# Variants of a nanobody against an AsnC family transcriptional regulator

The target is an AsnC family transcriptional regulator from Alphaproteobacteria.

Target sequence: MLKDDLRRILLDRVRTANPATYKGLADHLGLKPPQTIHRVTEALETLMAEDAAAGRPLLAALCVSRLEPGLPARGFFVAAEALGLFSGAPDGPEASAFHARELQRALDFYRRPGPDAS

Starting nanobody, numbered sequentially along the chain: ELQLVESGGGLVQAGGSLTVSCAASGFLASTDYVGWSRQAPGKERELVAGIIGPSLLIYADTVKGRFTISRDNAKNTLYLQMNSLKPEDTAMYYCARITALGWSFNSYAYWGQGTQVTVSG

The predicted pose of the binder on its target:
Amino acid sequence: MLKDDLRRILLDRVRTANPATYKGLADHLGLKPPQTIHRVTEALETLMAEDAAAGRPLLAALCVSRLEPGLPARGFFVAAEALGLFSGAPDGPEASAFHARELQRALDFYRRPGPDAS
Amino acid sequence: ELQLVESGGGLVQAGGSLTVSCAASGFLASTDYVGWSRQAPGKERELVAGIIGPSLLIYADTVKGRFTISRDNAKNTLYLQMNSLKPEDTAMYYCARITALGWSFNSYAYWGQGTQVTVSG
Repeated sequence: MLKDDLRRILLDRVRTANPATYKGLADHLGLKPPQTIHRVTEALETLMAEDAAAGRPLLAALCVSRLEPGLPARGFFVAAEALGLFSGAPDGPEASAFHARELQRALDFYRRPGPDAS
Repeated sequence: ELQLVESGGGLVQAGGSLTVSCAASGFLASTDYVGWSRQAPGKERELVAGIIGPSLLIYADTVKGRFTISRDNAKNTLYLQMNSLKPEDTAMYYCARITALGWSFNSYAYWGQGTQVTVSG
């Protein structure tokens, strides 16, 4: 499944502390038009739901916007709110703080060998 | 296979109201994120309203306070109530499955042929 491939890619990225862009993920997955960005975003939000349900840090925090380097797209924070993980404006200091915290959680959690290797 | 059919468009004077509908046939889970986009002549398609999860509603800044999105899961139908219409709202309106991230990229999966809304005046 596309989300399984995406999880593997993000696990490699988190191990090297190497954030990805949404387009970069589409390219790495070999996706072709049409709807390449939608397919990536659907898979990312599936991963967010899986991580949240398992109590794991969001691997999707490793994916950042080209328009605002170092920050996810605003939709990341909307998706996190829908999962009950975030509350606040998607473009305010609370969002930036949530992302910084979540990214650090992911770096700490996923660098360890263990059950999340797939 | 999911099929989406929009209806309810028409000609309306500025300041008027109109409701467009989207009937889904095939499987559309009650938890699927859904929304409305529009495309004006010579412009790119843009998302205008969305339902994210069971109760989270999002709107483009240009339509906030004027448009209301709703969903009837029993009828498998999505609605967009448009009030205080302006000539700038003239566009072909499409429904689609969406994601929250896709909102950020104006990107969404599948839509039908659309329904035309024309606001005069």

All structures and changes in binding described here are computed predictions, not laboratory measurements.

## L56→I

The swap L56→I, in CDR2 of the nanobody, is predicted to be very helpful. The starting design cannot be placed reliably on the target, whereas the new one settles with I56 against the target's helical residues E81 and A82. Isoleucine branches closer to the backbone than leucine, which may fit this surface better. This design becomes the template, the best so far and the base for further swaps.

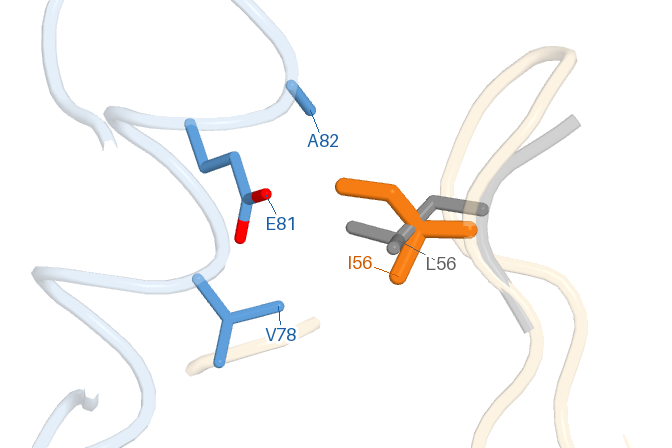
L56→I beside target V78, E81 and A82, with the old side chain in gray, the new one in orange and target residues in blue. These views use one predicted model apiece and draw its polar contacts as dashes; the description keeps to bonds found in a majority of the models.

## S104→D

With S104→D in CDR3, the nanobody is predicted to bind more tightly. Serine hydrogen-bonds to the backbone of target G75. Aspartate keeps that bond, also bonds to the backbone of R74, and rests against A73 and R74. A carboxylate suits exposed backbone amides, and the added packing may also contribute. D104 enters the template.

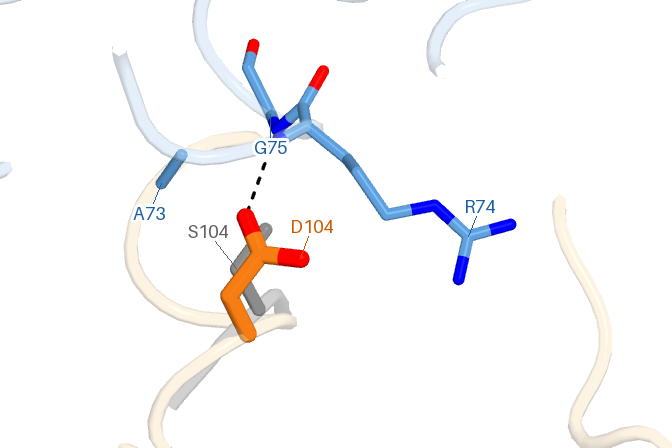
S104→D with target A73, R74 and G75.

## F105→L and S107→D

Together, the CDR3 swaps F105→L and S107→D are predicted to be very harmful. In the template, F105 lies against target Y22, I37 and A73, while S107 touches target I37 and hydrogen-bonds to the backbone of H38. The altered nanobody has no dependable placement, and this design alone cannot separate the two effects. Neither swap is kept.

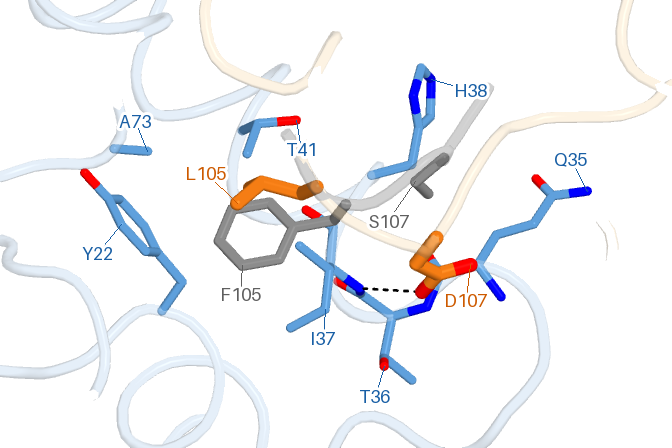
F105→L and S107→D among target residues including Y22, I37, H38 and A73.

## S107→H

Much weaker binding is predicted for S107→H. Histidine contacts target I37 and H38 but lacks serine's hydrogen bond to the H38 backbone. A small hydroxyl can probably approach the main chain in a way that a ring cannot, and the template retains serine.

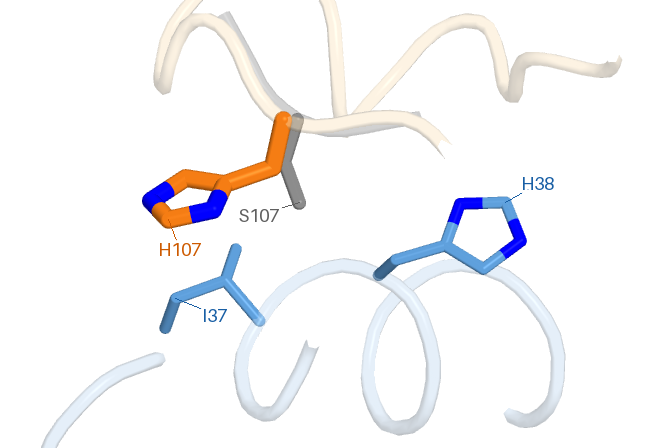
S107→H next to target I37 and H38.

## I56→L

Returning to leucine with I56→L is predicted to be harmful. Where isoleucine sits against target E81 and A82, leucine only grazes these residues and V78. Since the two side chains are equal in size, the preference appears to be one of shape. I56 stays.

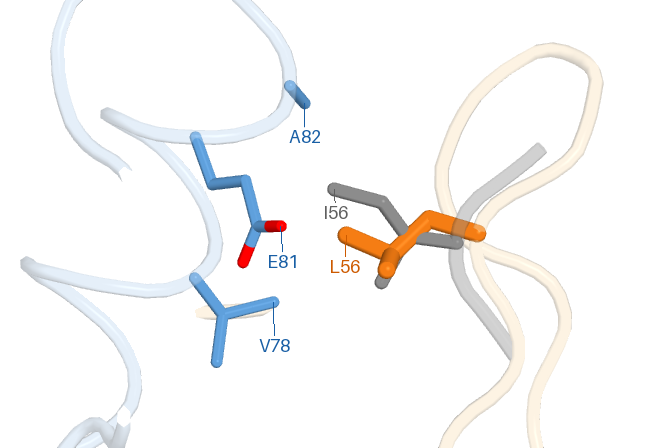
I56→L facing target V78, E81 and A82.

## S107→Y

The design carrying S107→Y is predicted to bind far more weakly and is set aside. Tyrosine leans on target H38, giving up both the contact with I37 and the bond to the H38 backbone. Its hydroxyl, at the far end of a ring, seems unable to stand in for that of serine.

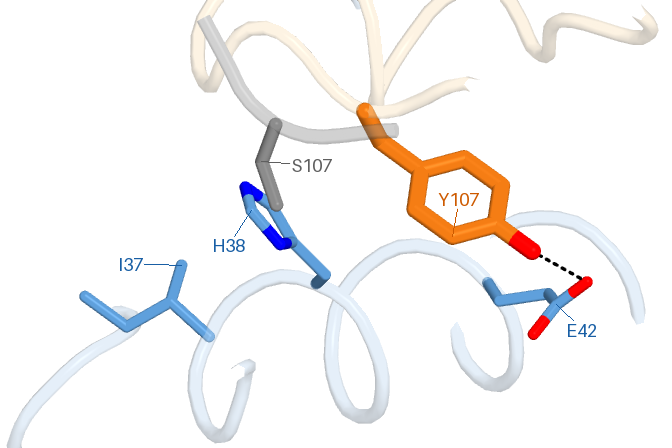
S107→Y with target I37, H38 and E42.

## I56→L and L101→V

Pairing I56→L with the CDR3 swap L101→V is predicted to be very harmful. The template's L101 nestles among target Y22, T41, L44, E45, G75 and F76, and its backbone hydrogen-bonds to E45. With both swaps, no reliable complex emerges. I56→L alone costs less, which suggests that the shorter valine adds to the damage by underfilling this pocket. The template is unchanged.

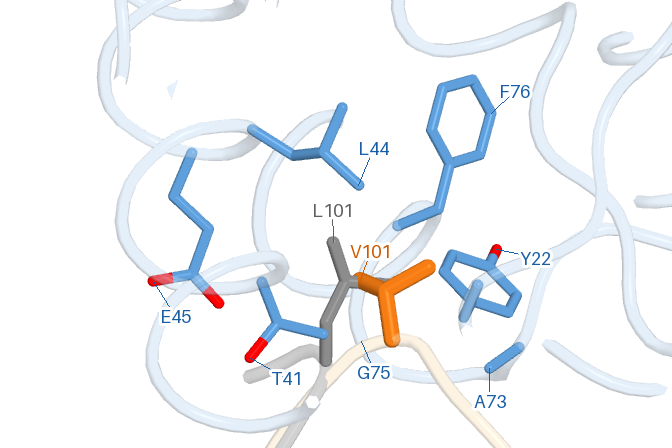
L101→V surrounded by target residues including Y22, T41, L44 and F76.

## F105→L

On its own, F105→L is predicted to be harmless, though it brings no gain and is not adopted here. Leucine still meets target Y22 and I37 but no longer A73, and the nanobody's D104 loses its contact with target A73 and its bond to G75. An aromatic ring thus seems dispensable at position 105. The result also points to S107→D, alone or in combination, as the source of the earlier pair's large loss.

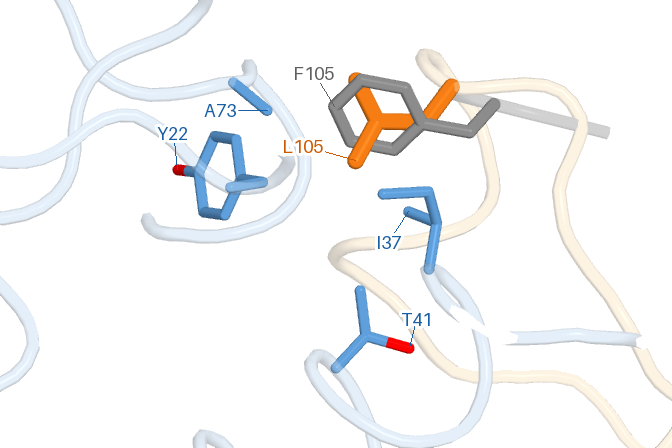
F105→L near target Y22, I37, T41 and A73.

## D104→Y

Tighter binding is predicted for D104→Y. Tyrosine gives up aspartate's bonds to the backbone of target R74 and G75, along with the A73 contact, and lies against R74 and G75. Nearby, the nanobody's F105 gains contact with target T41, while its A100 loses contact with G75. Across serine, aspartate and tyrosine, covering this surface appears to matter more than hydrogen bonding to it. The template now carries Y104.

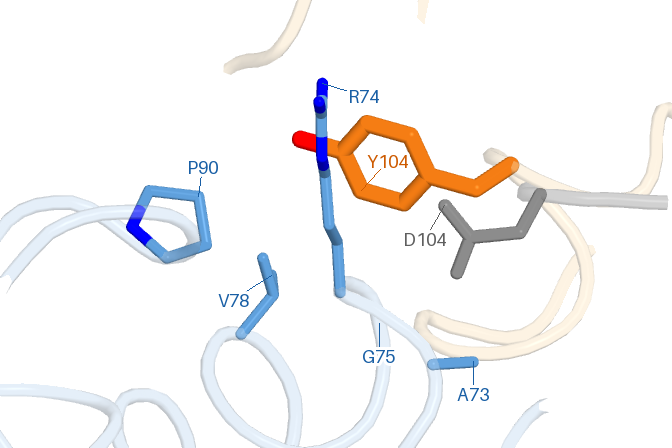
D104→Y alongside target residues including A73, R74, G75 and V78.

## L101→W

The swap L101→W is predicted to be very harmful and is discarded. Leucine fits between target Y22, T41, L44, E45, G75 and F76, but the tryptophan design finds no convincing position on the target. The rigid indole is plausibly too large for so enclosed a site.

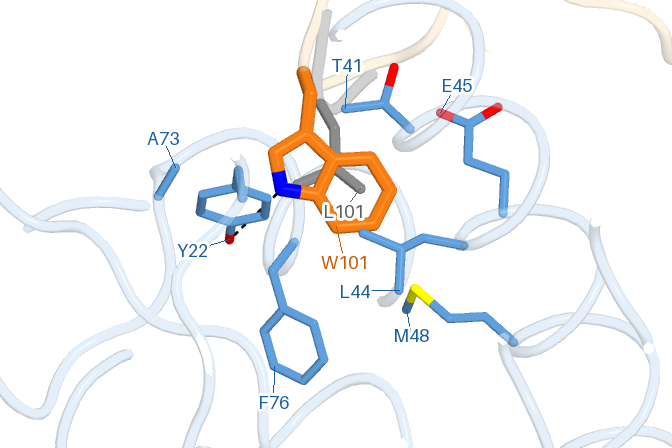
L101→W amid target residues including Y22, L44, M48 and F76.

## I56→V

With I56→V, the nanobody is predicted to bind more weakly. Valine holds on to target A82 but falls short of E81. It branches just as isoleucine does, so branching alone seems insufficient: the position apparently needs isoleucine's length as well as its shape. The template keeps I56.

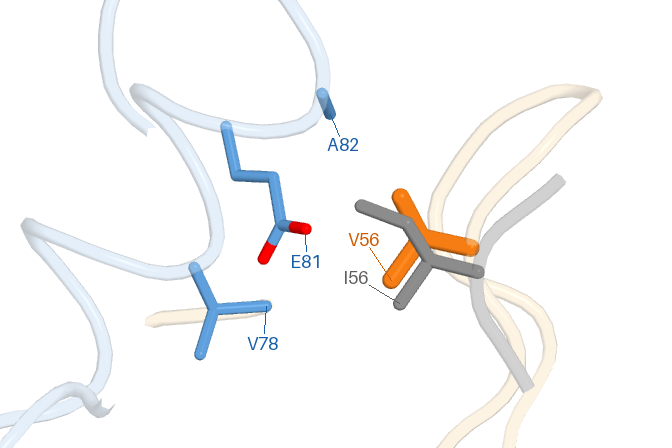
I56→V opposite target V78, E81 and A82.

## L101→T

Binding is predicted to be much weaker after L101→T. Threonine preserves the backbone bond to target E45, bonds further to that residue, and still touches Y22, T41 and G75, but leucine's packing against L44, E45 and F76 is gone. The nanobody's A100 and Y104 gain contacts with target G75 and V78, respectively, while its T99 and F105 lose theirs with E45 and T41. Polar bonding seems a poor exchange for filling the pocket, and L101 remains.

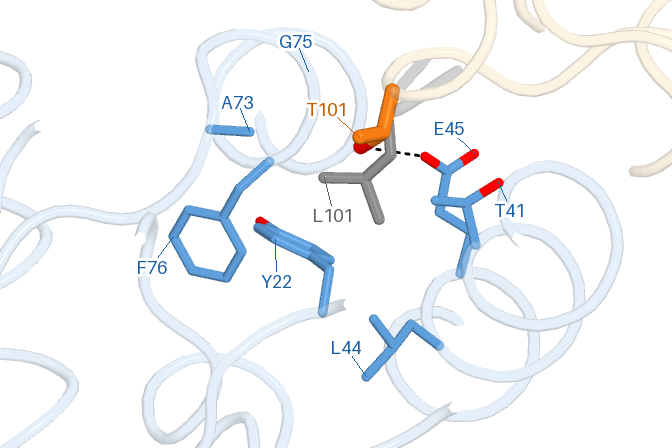
L101→T with target residues including T41, L44, E45 and F76.

## A100→Y

In CDR3, A100→Y is predicted to be very harmful. Alanine tucks against target V78 and A79 while its backbone hydrogen-bonds to E45. Tyrosine leaves the complex without a trustworthy arrangement, perhaps because there is no room for a ring where the loop runs so close to the target's helices. Alanine is retained.

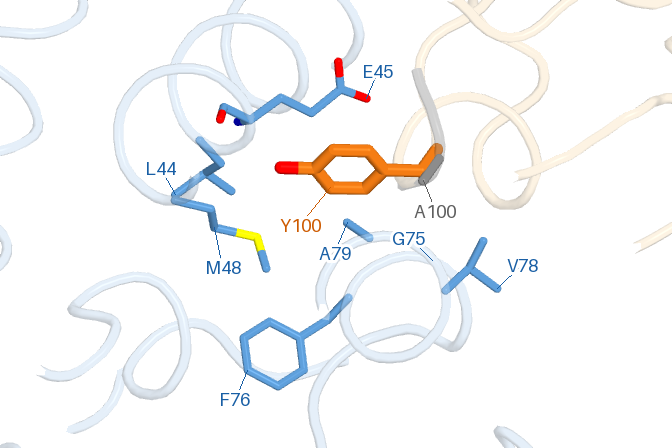
A100→Y among target residues including E45, V78 and A79.

## G102→H and A109→Q

The design combining G102→H and A109→Q, both in CDR3, is predicted to bind far more weakly. In the template, G102 only brushes target T41, and A109 rests on target H38. The new design cannot be positioned with confidence. Either larger side chain might crowd the interface, and losing glycine might restrict the loop, but the effects cannot be separated. Both swaps are dropped.

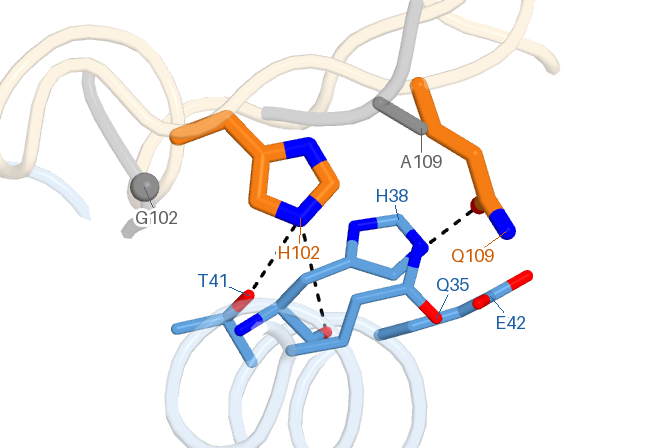
G102→H and A109→Q with target Q35, H38, T41 and E42.

## Y108→D and A109→H

The CDR3 pair Y108→D and A109→H is predicted to be very harmful and is not kept. Y108 skims target Q35 and H38, and aspartate skims only Q35. H109 maintains alanine's contact with target H38 and adds a hydrogen bond to it. However, the nanobody's S107 loses its bond to the H38 backbone, and its L101 parts from target Y22. The pair may shift the loop at a cost that the new bond cannot repay.

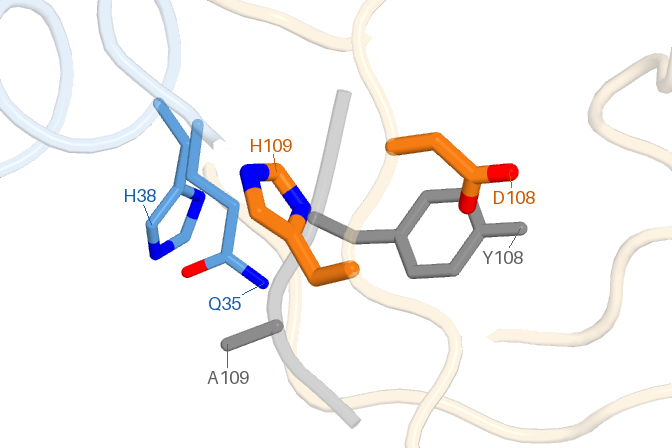
Y108→D and A109→H beside target Q35 and H38.

## Y108→P

Weaker binding is predicted for Y108→P. Like tyrosine, proline makes only glancing contact, in its case with target H38 alone. The nanobody's Y104 gains contact with target V78, but S107 again loses its bond to the H38 backbone. Proline's constrained ring may disturb the neighboring serine, so even a peripheral position can matter. Y108 stays in the template.

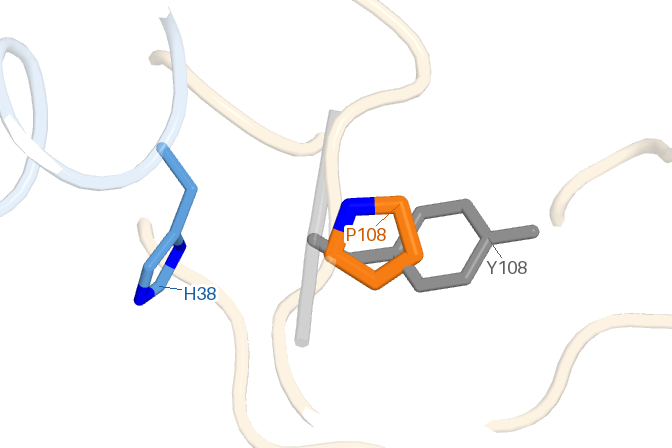
Y108→P near target H38.

## Y33→N and F105→L

Combining Y33→N in CDR1 with F105→L in CDR3 is predicted to be helpful. Y33 hardly reaches target E45 and A82, whereas the amide of N33 hydrogen-bonds to E45. L105 keeps phenylalanine's contacts with target Y22, I37 and A73, though not T41, and the nanobody's A100 regains contact with target G75. Because F105→L is neutral on an earlier template, the asparagine bond is a plausible source of the gain, but Y33→N is not tested alone. Both swaps join the template.

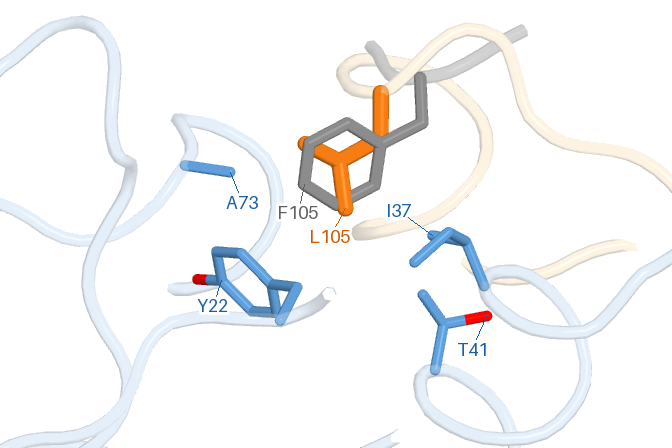
F105→L with target Y22, I37, T41 and A73.

## L105→I

The swap L105→I is predicted to leave binding about the same. Isoleucine keeps target Y22 but lets go of I37 and A73. The nanobody's L101 trades target Y22 for M48 and A79, while its I56 and A100 lose touch with target V78 and G75, respectively. These contacts do not readily explain the unchanged outcome. The template keeps L105.

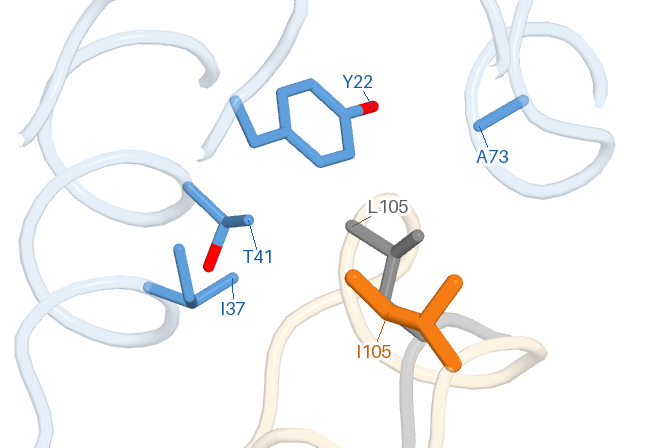
L105→I facing target Y22, I37, T41 and A73.

## Y110→Q

At the end of CDR3, Y110→Q is predicted to be harmless. Tyrosine and glutamine both make only faint contact with target Q35, consistent with a position at the rim of the interface. With no gain, the swap is not carried forward.

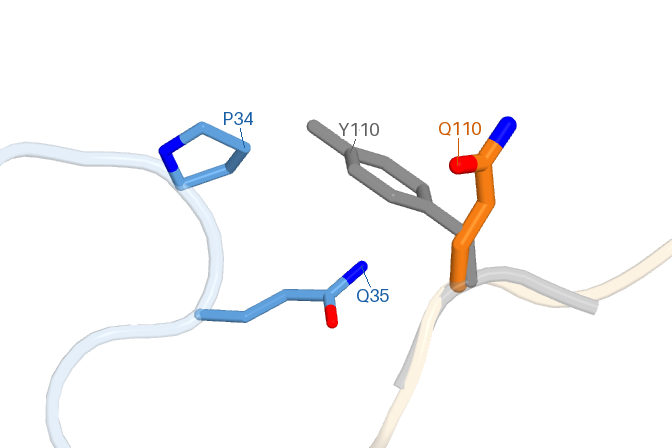
Y110→Q next to target P34 and Q35.

## Y33→N, L56→I, S104→Y and F105→L together

The best design of the series is the template carrying Y33→N, L56→I, S104→Y and F105→L. It is predicted to bind far more tightly than the starting nanobody, and its interface is modelled with confidence.

Final sequence: ELQLVESGGGLVQAGGSLTVSCAASGFLASTDNVGWSRQAPGKERELVAGIIGPSILIYADTVKGRFTISRDNAKNTLYLQMNSLKPEDTAMYYCARITALGWYLNSYAYWGQGTQVTVSG

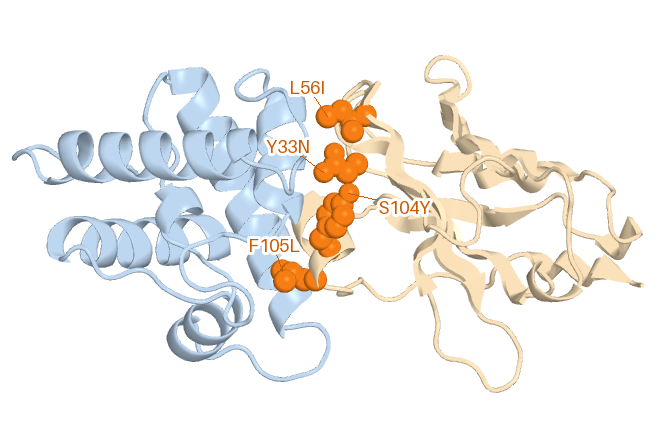
The whole final complex, with the target in pale blue, the nanobody in pale orange and the side chains that differ from the start as orange spheres.

The predictions favor an interface carried mainly by CDR3 and centered on L101, which occupies the pocket formed by target Y22, T41, L44, E45, G75 and F76. A medium-sized hydrophobic side chain appears to suit this site. Beside it, a small A100 fits against target G75, V78 and A79. Target E45 is the polar focus, hydrogen-bonding to the nanobody's N33 and to the backbones of A100 and L101. The nanobody's T99, which is not varied, bonds to target T41 and lies against E42 and E45.

Around this core, the predictions favor serine at nanobody position 107, bonded to the backbone of target H38, and tyrosine at 104, spread over target R74, G75 and V78. Position 105 accepts phenylalanine, leucine or isoleucine against target Y22. In CDR2, isoleucine is preferred to leucine or valine at 56, where it meets target V78, E81 and A82, and the unvaried I52 also rests on V78. Nanobody position 110 tolerates glutamine.

The changes predicted to weaken binding, and so best avoided, include a much larger or a smaller, polar residue at nanobody position 101, a bulky ring at 100 or 107, and proline at 108. Aspartate at 107 or 108 and larger residues at 102 or 109 are also suspect, although the evidence against them comes only from paired swaps. In these models, a new hydrogen bond does not make up for disturbing the packing of L101 or the bond from S107 to the target's backbone.